# A helical minibinder for a DUF892 family protein

The target was a DUF892 family protein from Haloferacales, an order of salt-loving archaea.

Target sequence: MLYDAADDPASLSTEELREAYEAQIRRAVERVGVETAAERTGVDESDVAAVADGPAPELRLEDAAELAALDGDAPDAETIVLEVRDHLLLGMTTGVLDVDTIASNVDLDLSGQEIQQAIEGRSAMTLHELAAIQRYIEERNDR

Starting binder, 70 residues: DEEIREIIVRFLQEMRKAAYKSGDPKMLRAFRRLLRTFAAGDYAAFEEALREFKDEFYDIYEYIYREVFR

This is the structural model for those sequences.
Amino acid sequence: MLYDAADDPASLSTEELREAYEAQIRRAVERVGVETAAERTGVDESDVAAVADGPAPELRLEDAAELAALDGDAPDAETIVLEVRDHLLLGMTTGVLDVDTIASNVDLDLSGQEIQQAIEGRSAMTLHELAAIQRYIEERNDR
Amino acid sequence: DEEIREIIVRFLQEMRKAAYKSGDPKMLRAFRRLLRTFAAGDYAAFEEALREFKDEFYDIYEYIYREVFR
Repeated sequence: MLYDAADDPASLSTEELREAYEAQIRRAVERVGVETAAERTGVDESDVAAVADGPAPELRLEDAAELAALDGDAPDAETIVLEVRDHLLLGMTTGVLDVDTIASNVDLDLSGQEIQQAIEGRSAMTLHELAAIQRYIEERNDR
Repeated sequence: DEEIREIIVRFLQEMRKAAYKSGDPKMLRAFRRLLRTFAAGDYAAFEEALREFKDEFYDIYEYIYREVFR
């Protein structure tokens, strides 16, 4: 879930990749409806409605995972978050990329330390931030 | 050394796919421990984790052993 929303993230813009995440989330939310999704996950109903309509660049990864987990075939939200973060770390390891390099090459208002905290799960990450980081890592590894 | 690193990275990629596809808590724990120790450059801890989890990933462990530790 989420990290695998697009077939070729390296070929997409940040916005296009974020839209792919949102499409996965929207499909899961539509299975039960916005009100039910909010009740089951504890995600604010306004945030659920925003991602259902799109765009929702500021939706947090943890909330996105809660909503995605409503899909009957999906893992639970904690597993989705772990898999996303593991995918990023493995991609950095594959490409010998450090967080300072990522910070210098993505258009985010984050330092290398803030990116490291987000990847490690010590701080929040938004869908926009996830898309920018994932896209960059995958572009670098596509060589 | 770079050839060995590429083998380990490929192994980690296959382990990730298998662990998350199965959902097995032991496989997930094994993969995450191996990834984190290798990414940190703590190769002593990586080798310890590899030995600890060899039964969960025996076929892949045997392949790495023959290519890396031969």

The site ran along a target helix, from an acidic patch at E83 and D86, across the hydrophobic L89 and L90, to T93 and T94. The binder faced it with helices 1 and 2. All structures and effects on binding described here came from a prediction model, so they are plausible guesses rather than measurements.

## The binding face of helices 1 and 2

Round 1 changed F to Y at position 31 of the binder, and the variant ranked worse than the starting design. On helix 2, F31 had rested against target D86, whereas Y31 only grazed target L90. Binder R16 also lost target L90, and binder Y20 lost its contact with target T79 and its hydrogen bond to the E83 backbone. The added hydroxyl may have been hard to accommodate without disturbing its neighbors.

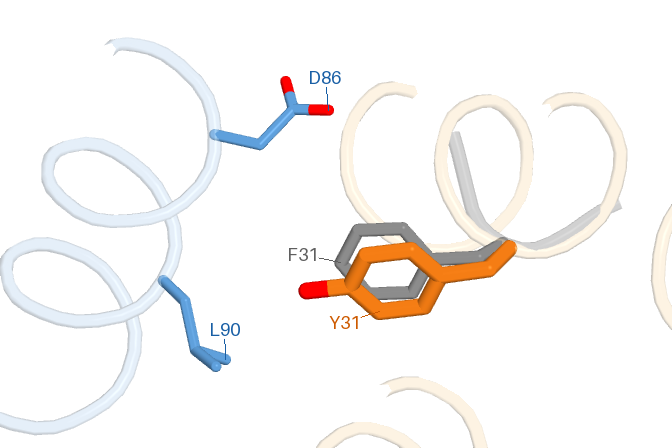
F to Y at position 31 near target D86 and L90, with the old side chain gray, the new one orange and target residues blue. The close-ups each come from a single predicted structure, whose polar contacts are dashed; the discussion ignores those that don't recur across predictions.

Round 2 combined L to F at position 12 with R to E at position 16, and predicted affinity fell sharply. On helix 1, R16 had lain against target L90 and L12 had brushed it, but the variant could not be placed reliably. A glutamate near the acidic patch could have been repelled, or the larger ring could have crowded the interface.

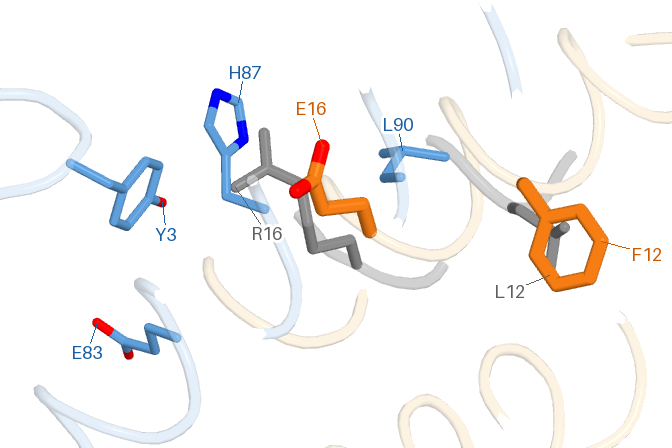
R to E at position 16 and L to F at position 12, with target Y3, E83, H87 and L90.

In round 3, the mutations were F to S at position 31, R to E at position 32 and F to L at position 38. Together they were expected to hurt binding badly. F31 and R32 had both touched target D86, R32 through a salt bridge, while F38 had covered target T93. No dependable binding mode remained. Reversing the charge beside D86 was a likely contributor, although two aromatic rings disappeared at the same time.

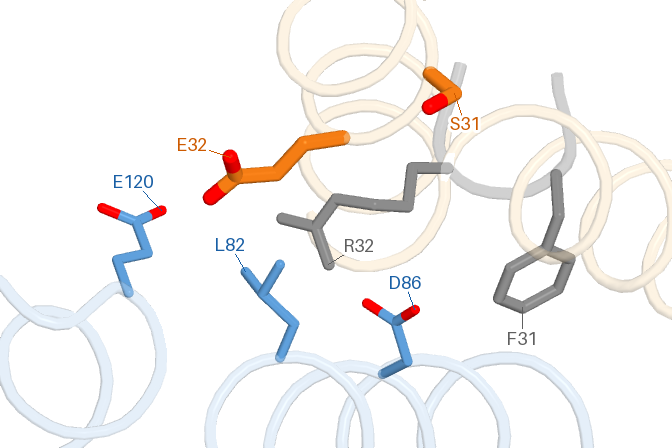
R to E at position 32 and F to S at position 31, with target L82, D86 and E120.

Round 4 introduced R to W at position 5, V to H at position 9 and A to F at position 39. The design ranked far worse. The original residues had met the target's T93 backbone, T94 and L89, respectively, and the new complex was too uncertain to interpret. Rings may not have fitted where the small V9 and A39 had sat.

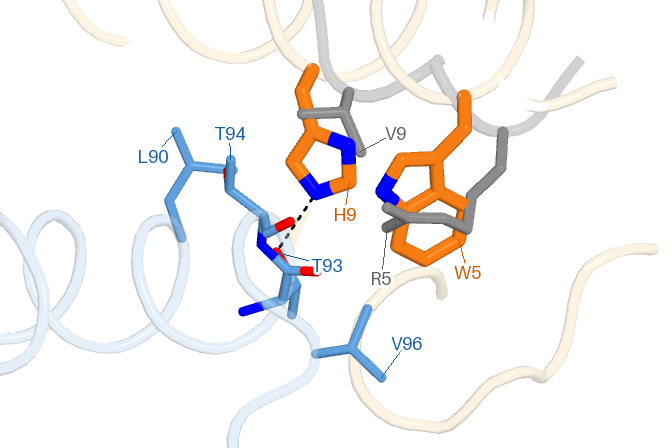
V to H at position 9 and R to W at position 5, with target L90, T93, T94 and V96.

Round 5 tested R to E at position 5 alone, which was predicted to impair binding. R5 had formed a hydrogen bond to the backbone of target T93, while E5 found no lasting partner. Glutamate cannot normally donate a hydrogen bond to a backbone carbonyl, which would explain the loss.

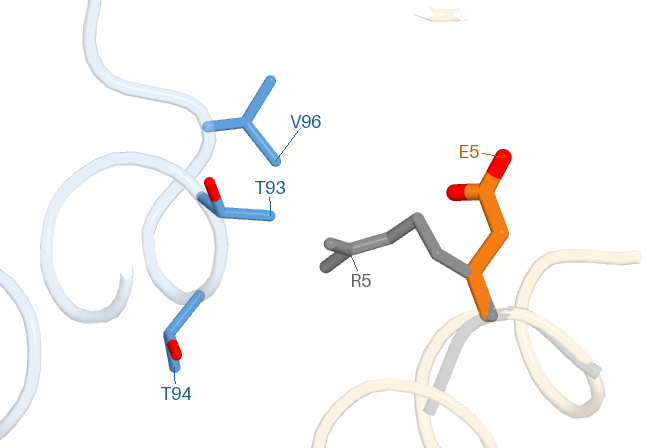
R to E at position 5, with target T93, T94 and V96.

## The beginning of helix 2

Round 6 changed P to K at position 25. It ranked better and replaced the starting design as the best design so far. Neither residue touched the target consistently in this comparison, so direct contacts did not explain the gain. A positive charge may have suited the acidic target, or removing proline may have let the helix settle differently.

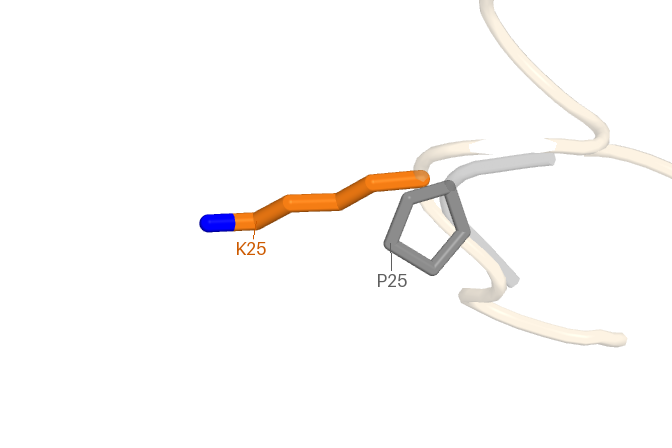
P to K at position 25, with no target residue close enough to be drawn.

## Along the target helix, from T79 to T93

With K25 carried forward, round 7 made L to G at position 12, Y to D at position 20 and F to H at position 38. The set was predicted to be strongly deleterious. Y20, on helix 1, had spread over target T79, L82, E83 and D86, with hydrogen bonds to D86 and the E83 backbone. The variant had no trustworthy placement. Aspartate would bring negative charge to that acidic patch, but glycine could also have weakened helix 1, and histidine could have fitted target T93 poorly.

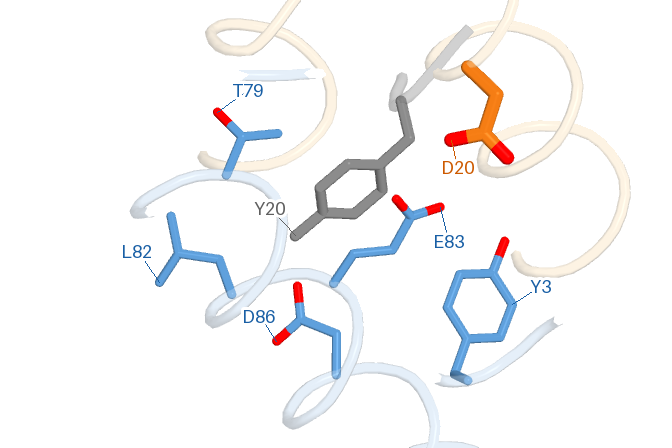
Y to D at position 20, with the variant laid onto the earlier design's pose beside target Y3, T79, L82, E83 and D86.

Round 8 tried F to V at position 38, and predicted affinity fell. Both side chains leaned on target T93. Valine probably covered less of its surface, and its branched shape is also less favorable within a helix.

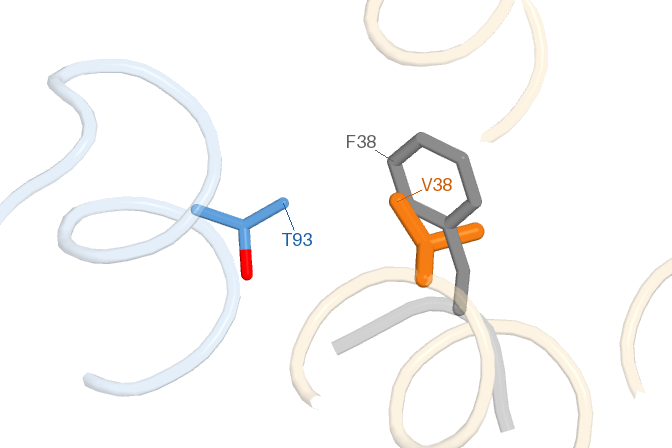
F to V at position 38, beside target T93.

Round 9 paired R to F at position 16 with F to L at position 53. Predicted affinity rose substantially, and both mutations entered the best design so far. In the preceding design, R16 had touched target L90, with a hydrogen bond to Y3 and a salt bridge to E83. F16 instead nestled among target Y3, E83, D86, H87 and L90, while binder Y20 lost its bond to the target E83 backbone.

A ring can lie against other rings and against the carbon portions of acidic side chains, so broader packing plausibly outweighed the lost polar bonds. Position 53, on helix 3, had no steady contact with the target before or after, but its share was not tested separately.

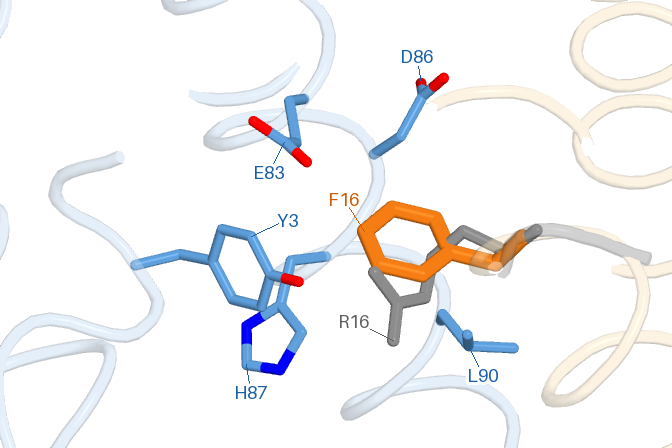
R to F at position 16, with target Y3, E83, D86, H87 and L90.

Round 10 brought Y to F at position 20, L to M at position 35 and R to K at position 36. It ranked far worse. Y20 had been hydrogen-bonded to target D86 and the L82 backbone, L35 had sat against target D86, L89 and L90, and R36 had skimmed L89. Although each swap was conservative, no convincing complex emerged. Loss of the tyrosine hydroxyl was a reasonable suspect, without clearing the other two mutations.

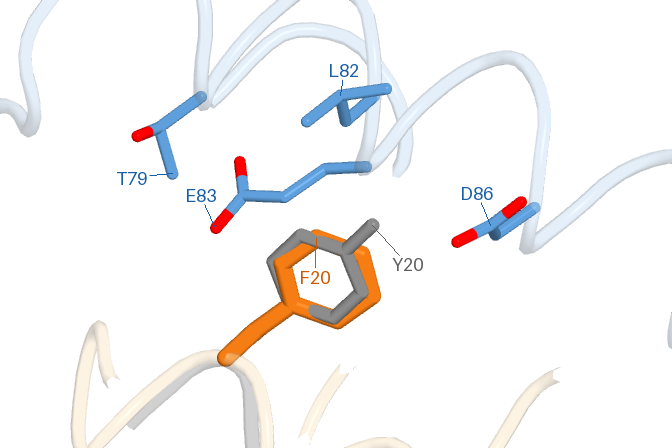
Y to F at position 20, with target T79, L82, E83 and D86.

In round 11, F to H at position 16 was expected to hurt binding severely. H16 kept target Y3 and L90 but lost the contacts with E83, D86 and H87. Because nothing else was mutated, this suggested that the pocket preferred a hydrophobic ring to a smaller, more polar one.

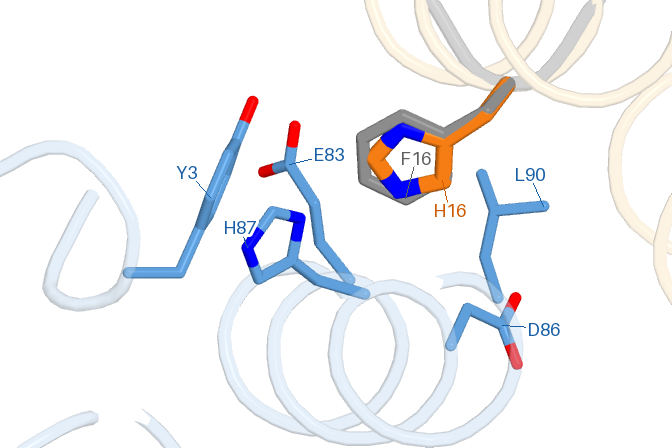
F to H at position 16, with target Y3, E83, D86, H87 and L90.

## The rim of the interface

Round 12 combined R to H at position 5 with A to I at position 18. The pair was predicted to be neutral and was not kept. H5 preserved the hydrogen bond to the target T93 backbone, and position 18, also on helix 1, stayed out of contact. Unlike glutamate, histidine can donate a hydrogen bond, which may have mattered more here than a full positive charge.

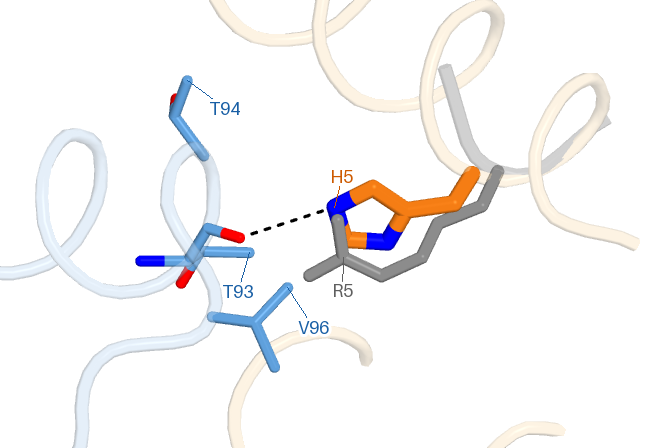
R to H at position 5, with target T93, T94 and V96.

Round 13 repeated R to H at position 5, now with E to R at position 6 and R to K at position 33. Predicted affinity hardly moved, and the best design so far stood. H5 again bonded to the target T93 backbone. Positions 6 and 33 had no regular target partner, which may be why even a charge reversal was tolerated.

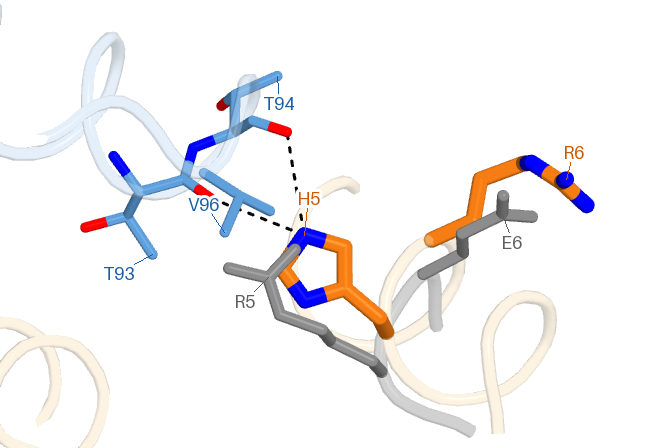
R to H at position 5 and E to R at position 6, with target T93, T94 and V96.

Round 14 made L to Q at position 28, R to K at position 33 and K to R at position 54. The combination was predicted to be beneficial, and all three joined the best design so far. Position 28, on helix 2, only grazed target T79 before and after, and the other two made no stable target contact. Glutamine might have suited a polar, partly exposed edge, but the contacts left the gain unexplained.

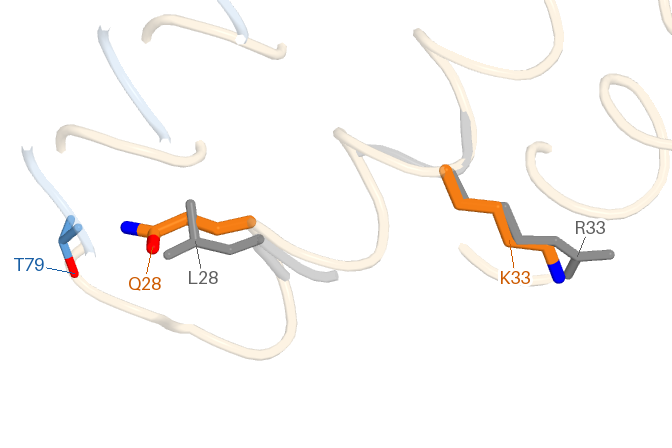
L to Q at position 28 and R to K at position 33, with target T79.

## Around target T93 and D86

Round 15 changed F to W at position 38, which ranked about the same and was not carried forward. W38 stayed against target T93 and added a hydrogen bond to it, while binder Y20 lost its packing against target L82. These changes may have offset each other. Taken with the valine result, this suggested that a large aromatic side chain suited the position.

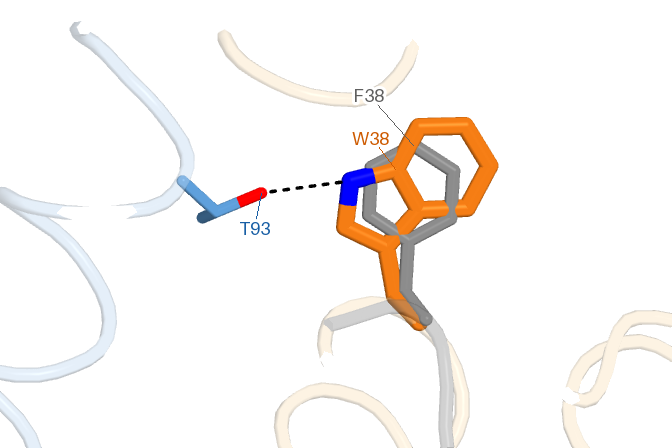
F to W at position 38, beside target T93.

In round 16, R to N at position 32 and L to M at position 35 were together predicted to impair binding. N32 still touched target L82 and D86, but a hydrogen bond replaced the salt bridge to D86. M35 kept target L89 and L90 and lost D86.

Elsewhere, binder R5 and V9 gained contacts with target V96 and T93, respectively, and binder Q28 bonded to target T79. Binder Q13 lost a hydrogen bond to target T94, and binder A39 left target L89. The weaker hold on D86 probably contributed, though neither mutation was isolated.

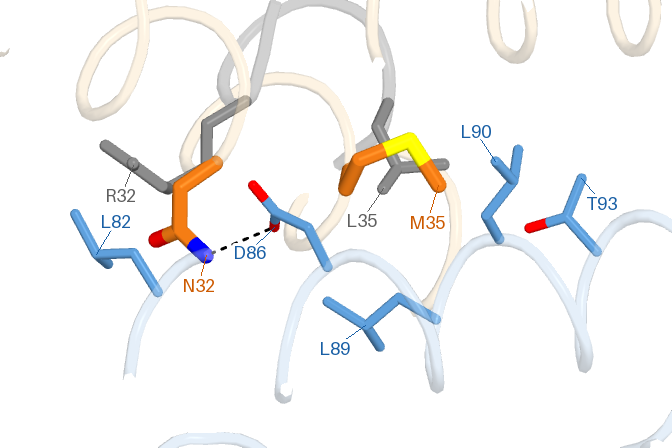
L to M at position 35 and R to N at position 32, with target L82, D86, L89, L90 and T93.

Round 17 tested Y to R at position 20, and predicted affinity dropped steeply. The tyrosine's packing and its hydrogen bonds to target D86 and the L82 backbone vanished. The binder shifted, leaving R20 in only glancing contact with target Y3 and H87. Binder F16 lost target Y3 and E83, and binder F31 lost target D86. Even beside an acidic patch, positive charge apparently could not replace the fit of the ring and hydroxyl.

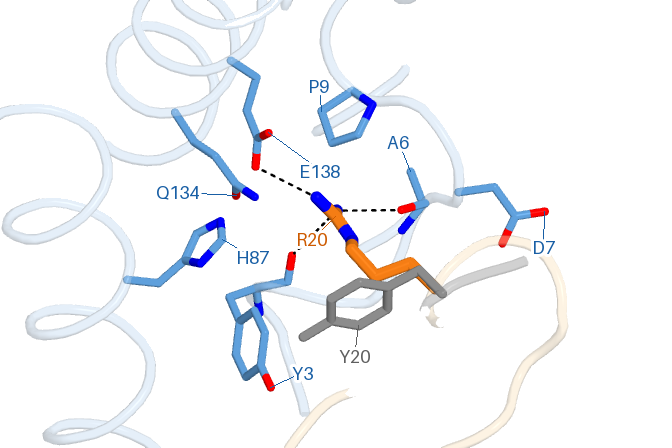
Y to R at position 20, with the old binder laid onto the new pose and target residues including Y3 and H87.

## The loop and helix 4 beyond the binding face

Round 18 paired F to H at position 57, in a loop, with F to M at position 69, in helix 4. The variant ranked far worse. Neither phenylalanine had been in steady contact with the target, yet the binder could no longer be positioned with confidence. Interface contacts offered no explanation, though one or both rings may have supported the binder's own fold.

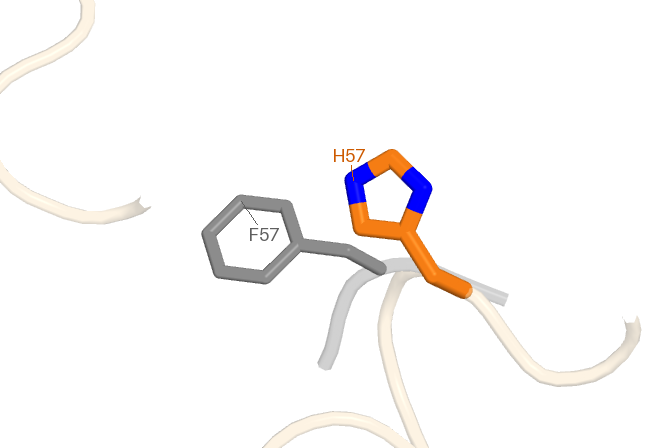
F to H at position 57, with the variant laid onto the earlier design's pose and no target residue close enough to be drawn.

## The whole interface

The best design overall came from round 14. It carried F16, K25, Q28, K33, L53 and R54, ranked far better than the start and had a confidently predicted interface. In this complex, binder K25 formed a salt bridge with target D76, a contact that had not been steady when the lysine was introduced.

Final sequence: DEEIREIIVRFLQEMFKAAYKSGDKKMQRAFRKLLRTFAAGDYAAFEEALRELRDEFYDIYEYIYREVFR

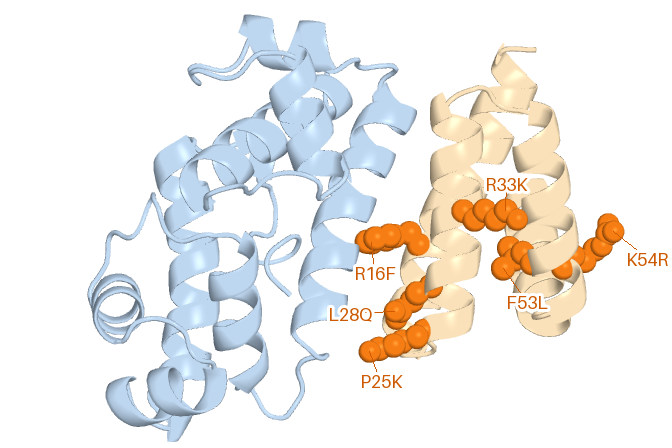
The final complex, with the target pale blue, the binder pale orange and side chains that differ from the start shown as orange spheres.

The predictions favored two aromatic residues on binder helix 1: phenylalanine at position 16, among target Y3, E83, D86, H87 and L90, and tyrosine at position 20, for packing and hydrogen bonds around target L82 and D86. On helix 2, they favored keeping F31 and the positive R32 against target D86, and L35 against target L89 and L90, though positions 32 and 35 were only changed in combinations. Near target T93, they preferred a hydrogen-bond donor such as R or H at binder position 5 and a large ring such as F or W at position 38.

The predictions argued against E at binder position 5, H at 16, R at 20, Y at 31 and V at 38. More tentatively, the combined mutations warned against acidic residues facing the target's acidic patch, bulky ones at binder positions 9 and 39, and replacing the binder's F57 and F69 together.